The target is ADP-ribose pyrophosphatase.

Target sequence: MTNYKSPALTVDAIIEEKESILMIRRKSDTFNGYFALPGGFVEYGESAEEAVRREVLEELNLHIEPLHILGVYSESDRDPRGHVVSTIFICTFKGTPMAGDDAQSYEWLLLNDIEKNKIAFDHKKILKDYKSWKVNRGTFWSTKT

Starting minibinder sequence: RRAPYDMEEIWQFYQAVNRGARHLPRPERRALLREGLRLLETFADHDDPAFRLVYGQLQELLAAA

Folding the sequences together gives this model.
Amino acid sequence: MTNYKSPALTVDAIIEEKESILMIRRKSDTFNGYFALPGGFVEYGESAEEAVRREVLEELNLHIEPLHILGVYSESDRDPRGHVVSTIFICTFKGTPMAGDDAQSYEWLLLNDIEKNKIAFDHKKILKDYKSWKVNRGTFWSTKT
Amino acid sequence: RRAPYDMEEIWQFYQAVNRGARHLPRPERRALLREGLRLLETFADHDDPAFRLVYGQLQELLAAA
């Protein structure tokens, strides 16, 4: 078995209703109190789409359906916890969000007002890219201007 | 009068150091990383979890340089 150092993999979900994005308020040692897209680490043995469904169900008691991949965000310093590569899914949902047992909270934040909020990691850039994607579909990555 | 730096500001400091250093030859890269560690020790609250994580990240970059 070869021991290679590799980035961690995460997934995050963009869930929009009535021009607002569903965001989690973080309770964590990093970016505590900041908003972030719902998501988490991909576990060994699951696909990225399985991970994003699982994480959103766990965090928000919400059943999502991934429809598109917005892009991959892999800049080595995007996450203060280490090198983390995330795949961003654009999703529909069924149900009403309800915060899970881990005591994180959620809010619907107006997409056009995202800049007025404290947003963790590179999720401001991700949401800026999502606004562009809604107008002119495409694929996004960390260094795409 | 300075206000305490928040997580976003501490993280932006890390990003400036990392991005500046990773394009330098090894001696200069190591020197910049050491200066980054010194500056962070000076301006950040050492009890802040953000400091501990970012300081550790800079130490790892220096060790790998």
């Amino acid at each position: 078995m070869t021991n290679y150092k590799s980035p961690a993999l995460t997934v995050d979900a963009i869930i929009e209703e009535k021009e607002s994005i569903l965001m989690i308020r973080r309770k964590s040692d990093t970016f505590n109190g900041y908003f972030a897209l719902p998501g988490g680490f991909v576990e060994y043995g699951e696909s990225a789409e399985e991970a994003v469904r699982r994480e959103v169900l766990e965090e928000l008691n919400l059943h999502i359906e991934p429809l598109h991949i917005l892009g991959v965000y892999s800049e080595s310093d995007r996450d203060p916890r280490g090198h983390v590569v995330s795949t961003i899914f654009i999703c529909t949902f069924k149900g009403t969000p309800m915060a899970g047992d881990d005591a994180q909270s959620y809010e619907w934040l107006l997409l056009n007002d995202i800049e007025k909020n404290k947003i963790a990691f590179d999720h401001k850039k991700i949401l800026k890219d999502y606004k562009s994607w809604k107008v002119n579909r495409g694929t996004f990555w960390s260094t795409k201007t | 009068r300075r206000a305490p730096y928040d997580m976003e500001e501490i993280w932006q400091f890390y990003q400036a150091v990392n991005r500046g250093a990773r394009h330098l030859p090894r001696p200069e890269r190591r020197a910049l990383l050491r200066e980054g560690l010194r500056l962070l020790e000076t301006f950040a609250d050492h009890d802040d979890p953000a400091f501990r994580l970012v300081y550790g990240q800079l130490q790892e970059l220096l060790a790998a340089a």

All structures and binding outcomes described here were predicted by computation, not measured.

## Mutant 1: Trp11→Leu

With Trp11→Leu in its first helix, the design was expected to bind about as well as before. Tryptophan had packed against target Phe31, Asp77, Asp79 and Pro80 and hydrogen-bonded to the Asp77 backbone. Leucine lay against target Phe31, Arg78 and Pro80, suggesting that a smaller hydrophobic group could serve here. Binder Met7 gained contact with target Thr30, while binder Asp6 lost its salt bridge to target Lys118 and binder Glu8 its hydrogen bond to target Tyr34. The starting design remained the parent sequence.

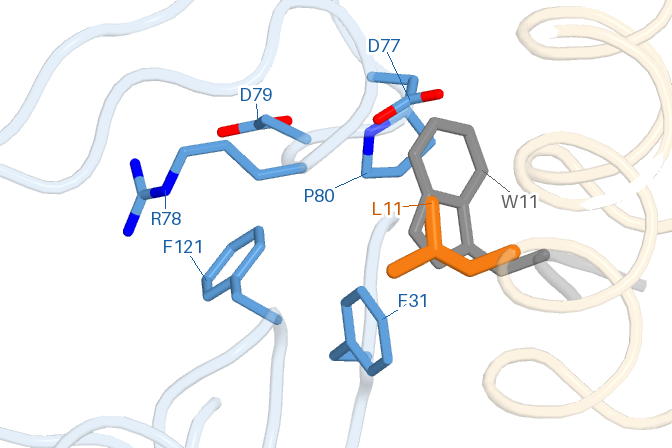
Trp11→Leu, with the old side chain gray, the new one orange, and target residues including Phe31, Asp77 and Pro80 blue. These views use one predicted model apiece and draw its polar contacts as dashes; the discussion ignores those that don't recur across predictions.

## Mutant 2: Arg19→Asn

The replacement Arg19→Asn in helix 1 was expected to give a weaker binder and was discarded. Arginine had formed a salt bridge with Asp77 in a target loop. The mutant could not be placed reliably on the target, but a short, neutral amide presumably could not replace that charge pairing.

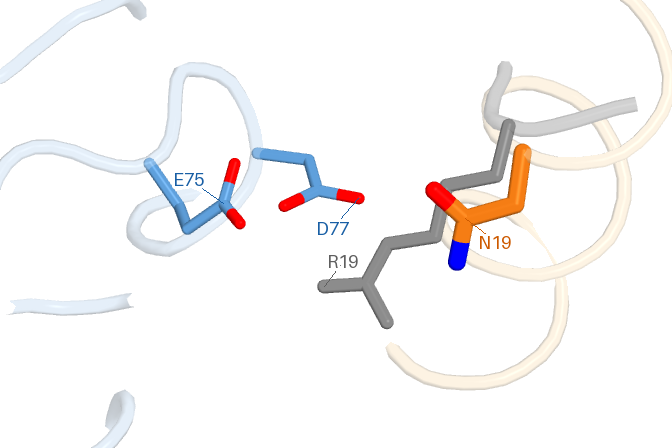
Arg19→Asn beside target Glu75 and Asp77.

## Mutant 3: Glu8→His

A weaker binder was predicted for Glu8→His in helix 1. Glutamate had rested against Tyr34, on a target strand, and hydrogen-bonded to it through the binder backbone. A rigid, largely uncharged ring may have suited this spot less well, although the mutant's binding arrangement was too uncertain to tell. Glu8 was retained.

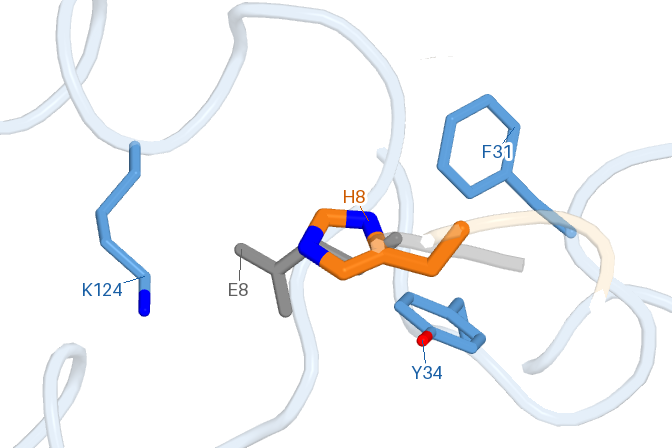
Glu8→His near target Phe31, Tyr34 and Lys124.

## Mutant 4: Trp11→Asp/Tyr14→Lys

The helix 1 double mutant Trp11→Asp/Tyr14→Lys was expected to be a far weaker binder and was dropped. Binder Trp11 had covered target Phe31 and Pro80, whereas binder Tyr14 had only grazed target Asp77. No dependable model of the new complex emerged. Putting a carboxylate beside a hydrophobic patch and the target's aspartates was plausibly costly, but the effects of the two replacements could not be separated.

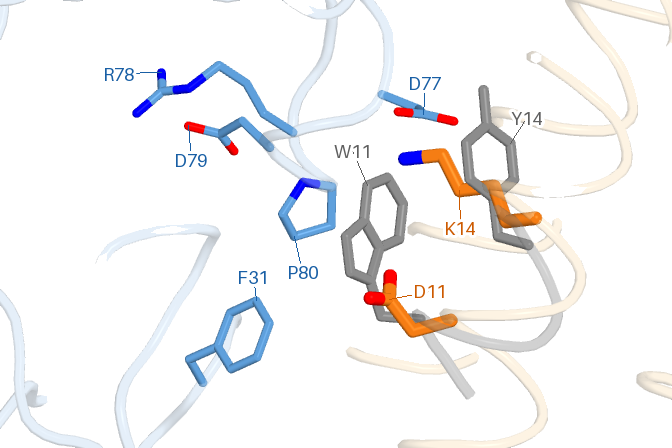
Trp11→Asp/Tyr14→Lys overlaid on the parent's pose, with target Phe31 and Asp77 through Pro80.

## Mutant 5: Pro49→Asn/Gln57→Arg

In helix 3, Pro49→Asn/Gln57→Arg was expected to make a stronger binder, and this mutant became the parent sequence. Binder Gln57 had merely brushed target Pro80, but the longer arginine hydrogen-bonded to its backbone. Binder Asn49 lightly touched target Asp29, where proline had made no lasting contact, and binder Asp6 gained a hydrogen bond to target Tyr34. The new bonds may have helped, as may removing a proline from the helix, but neither replacement was tested alone.

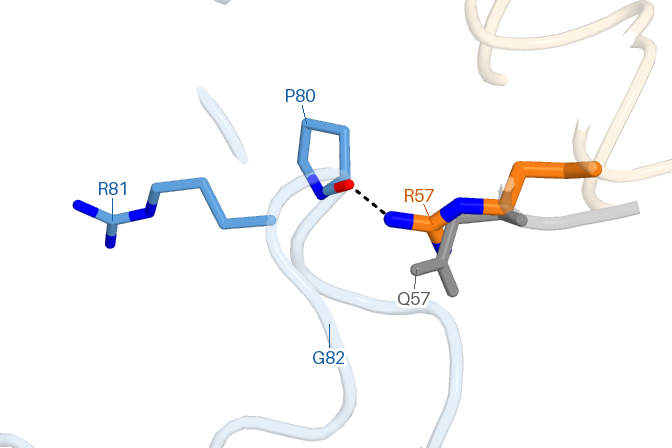
Gln57→Arg beside target Pro80, Arg81 and Gly82.

## Mutant 6: Arg22→Tyr

Arg22→Tyr, in helix 1, yielded what was expected to be a weaker binder. Arginine had formed a salt bridge with target Glu75, while the neutral tyrosine found no consistent partner. The parent's salt bridge between binder Glu8 and target Lys124 also disappeared. A positive charge appeared to suit this acidic part of the target loop, and Arg22 was kept.

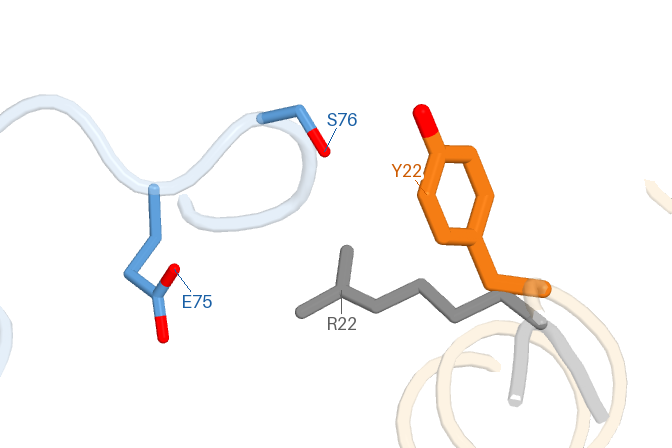
Arg22→Tyr near target Glu75 and Ser76.

## Mutant 7: Gln15→Arg

The helix 1 mutant Gln15→Arg was expected to be a weaker binder and was set aside. Glutamine had lain against target Asp77 and hydrogen-bonded to its backbone. Arginine kept the packing but exchanged that bond for a salt bridge, while binder Trp11 lost contact with target Asp77 and met target Arg78 and Phe121. The added charge pair apparently did not make up for disturbing the neighboring contacts.

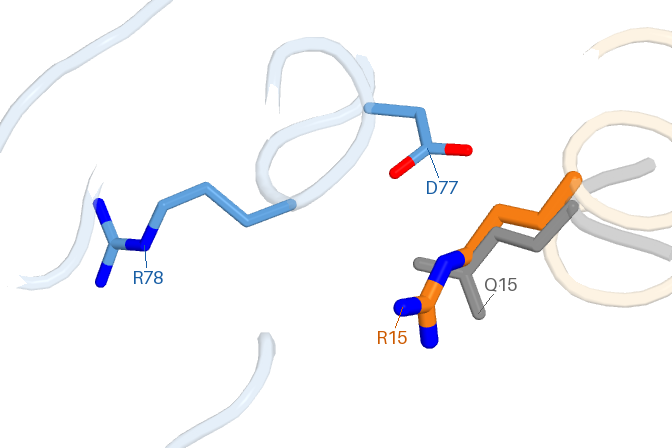
Gln15→Arg beside target Asp77 and Arg78.

## Mutant 8: Met7→Trp

A stronger binder was expected from Met7→Trp, near the start of helix 1. Methionine had packed against target Phe31, Tyr34 and Pro80. Tryptophan preserved these contacts, reached target Thr30 and hydrogen-bonded through its own backbone to Tyr34. Binder Arg19 also settled against target Asp77. The broad indole ring probably covered this largely nonpolar surface more fully, and the mutant became the parent sequence.

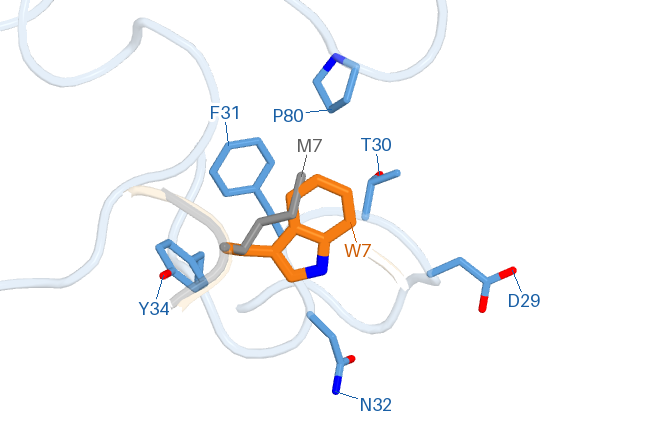
Met7→Trp among target residues including Thr30, Phe31, Tyr34 and Pro80.

## Mutant 9: Leu32→Met

Leu32→Met, in helix 2, left the expected binding essentially unchanged. Neither side chain engaged the target consistently, so this exchange of similar hydrophobic residues probably had little bearing on the interface. The parent sequence kept Leu32.

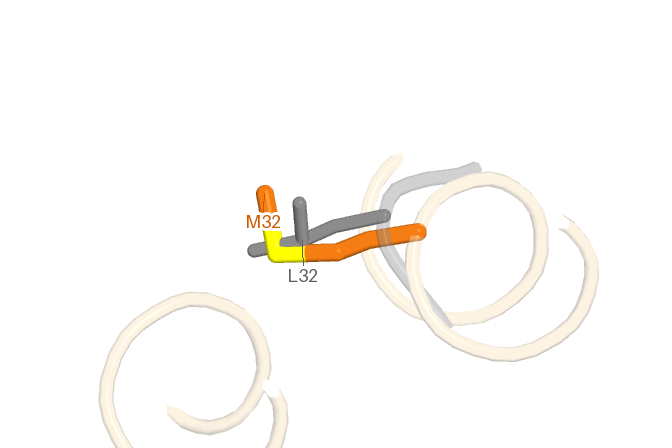
Leu32→Met, with no target residue near enough to be drawn.

## Mutant 10: Gln15→Arg

Made in the parent sequence that now carried Trp7, Gln15→Arg was again expected to give a weaker binder. This time arginine retained glutamine's packing and its hydrogen bond to the target Asp77 backbone, and added salt bridges to target Glu75 and Asp77. Binder Arg19 also paired with Glu75 but no longer packed against Asp77, and binder Arg22 lost its links to target Glu75 and Ser76. The extra arginine seemed to compete with its neighbors for acidic partners. Gln15 stayed.

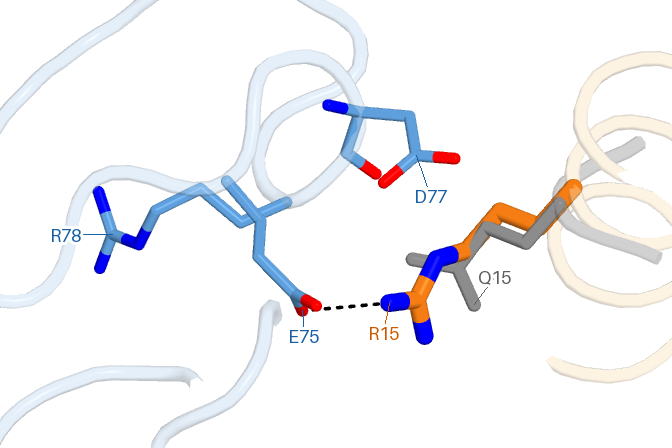
Gln15→Arg with target Glu75, Asp77 and Arg78.

## Mutant 11: Trp7→His

With Trp7→His, the design was expected to be a much weaker binder, so tryptophan was retained. The indole had spanned target Thr30, Phe31, Tyr34 and Pro80, whereas the mutant's position on the target was unresolved. Because methionine had also served here, hydrophobic bulk probably mattered more than aromaticity, and histidine was likely too small and polar.

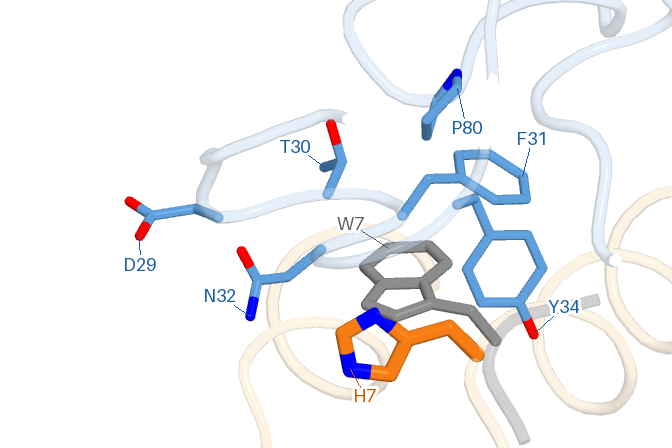
Trp7→His near target residues including Thr30, Phe31, Tyr34 and Pro80.

## Mutant 12: Gln15→Phe

The replacement Gln15→Phe was expected to produce a far weaker binder and was rejected. Its contacts could not be modelled with confidence, but a phenyl ring cannot reproduce glutamine's hydrogen bond to the target Asp77 backbone. Together with the arginine mutants, this suggested a preference for a neutral, polar side chain of moderate size.

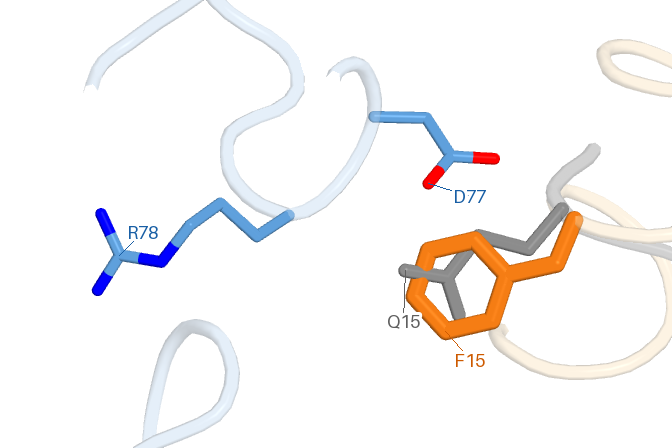
Gln15→Phe beside target Asp77 and Arg78.

## Mutant 13: Trp7→Pro

A much weaker binder was predicted for Trp7→Pro, and the parent sequence stood. No trustworthy bound structure was obtained. Proline probably offered too little surface to replace tryptophan against target Phe31, Tyr34 and Pro80, and its constrained backbone may have altered the start of helix 1.

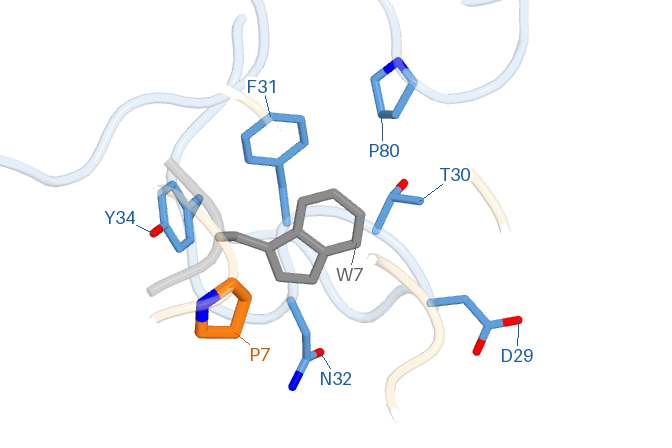
Trp7→Pro near target residues including Phe31, Tyr34 and Pro80.

## Mutant 14: Asn18→Lys

The helix 1 mutant Asn18→Lys was expected to be a far weaker binder and was not kept. Asparagine had hydrogen-bonded to target Asp77. Lysine packed against Asp77, formed a salt bridge with it and hydrogen-bonded to target Ser76. However, binder Arg22 lost its own bond to Ser76, and binder Trp11 and Arg19 lost packing against target Asp79 and Asp77, respectively. The longer side chain may have crowded its neighbors, though the contacts did not fully explain so large a decline.

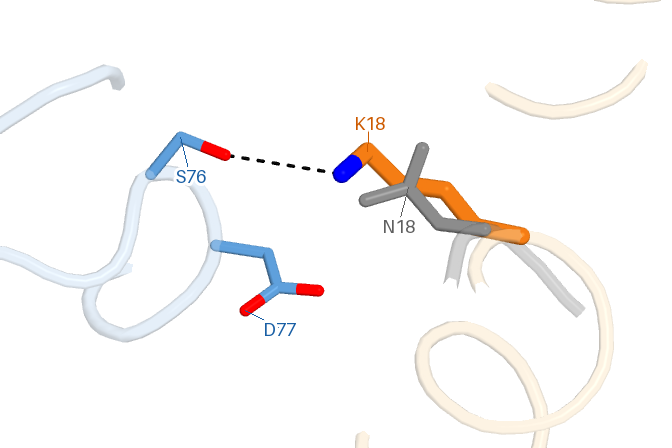
Asn18→Lys beside target Ser76 and Asp77.

## Mutant 15: Leu53→Ile

Leu53→Ile, in helix 3, was expected to give a stronger binder and entered the parent sequence. Leucine had rested on target Pro80, whereas isoleucine lay against target Asp29, and binder Tyr14 now packed against target Asp77. Since the two side chains are isomers, the gain probably arose from shape, with branching nearer the backbone subtly changing the fit.

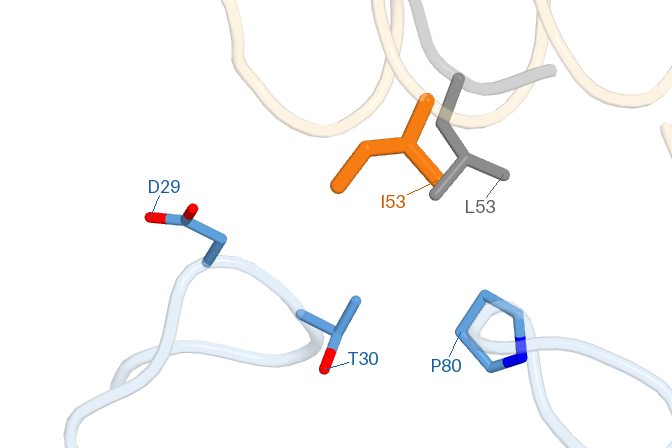
Leu53→Ile with target Asp29, Thr30 and Pro80.

## Mutant 16: Asp6→Ile/Arg57→Ala

Together, Asp6→Ile/Arg57→Ala were expected to make a far weaker binder, and neither was adopted. Binder Asp6, in the loop before helix 1, had made a hydrogen bond to target Tyr34 and a salt bridge to target Lys118, but isoleucine only skimmed those residues. Binder Arg57 had hydrogen-bonded to the backbone of target Pro80 and Arg81, while alanine made no persistent contact. Binder Trp7 also lost a hydrogen bond to the target Asp29 backbone. The loss of polar contacts was the likely cause, although each replacement's share was unknown.

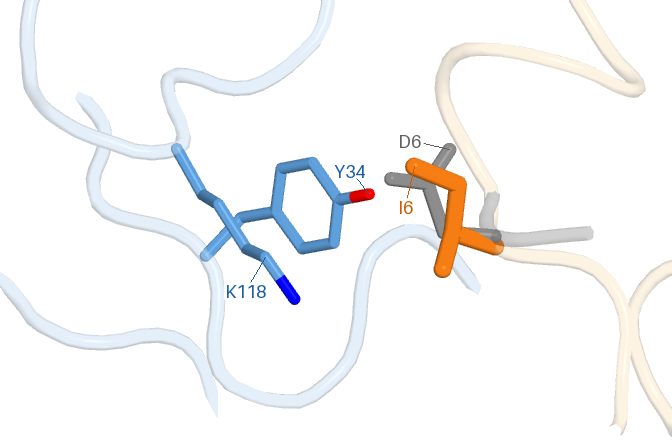
Asp6→Ile near target Tyr34 and Lys118.

## What the target wants from a binder

The best design carried Met7→Trp/Pro49→Asn/Leu53→Ile/Gln57→Arg. It was expected to be a far stronger binder than the starting design, and its interface was modelled with confidence.

Final sequence: RRAPYDWEEIWQFYQAVNRGARHLPRPERRALLREGLRLLETFADHDDNAFRIVYGRLQELLAAA

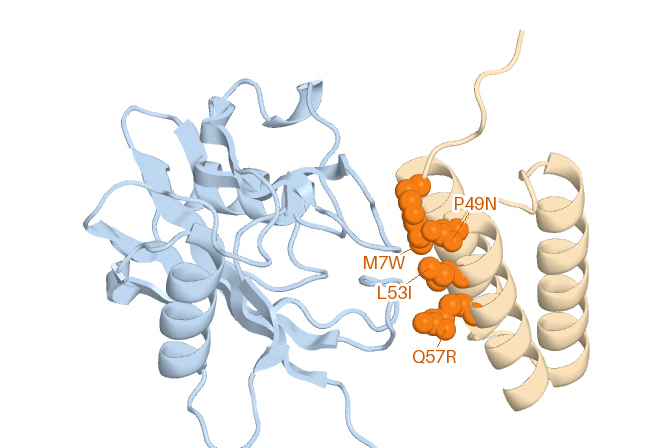
The final complex, with the target pale blue, the binder pale orange and side chains that differ from the start as orange spheres.

Binder helix 1 carried most of the interface. The predictions favored hydrophobic side chains over target Phe31, Tyr34 and Pro80, with tryptophan the best of those tried at binder position 7 and either tryptophan or leucine at 11. Along the acidic target loop from Glu75 to Asp77, they favored the neutral amides of binder Gln15 and Asn18, followed by the positive charges of Arg19 and Arg22.

Around this center, the favored design paired acidic binder Asp6 and Glu8 with target Lys118 and Lys124, and both also engaged target Tyr34. Helix 3 supplied a branched Ile53 against target Asp29 and a long hydrogen-bond donor, Arg57, for the backbone of target Pro80 and Arg81. The evidence for binder positions 6, 49 and 57 came only from double mutants.

The predictions argued against histidine or proline at binder position 7, histidine at 8, phenylalanine at 15, the combination of Asp11 and Lys14, and removal of the arginines at 19 and 22. They also disfavored extra positive charge at 15 or 18, where new salt bridges came at the expense of contacts that neighboring residues already made.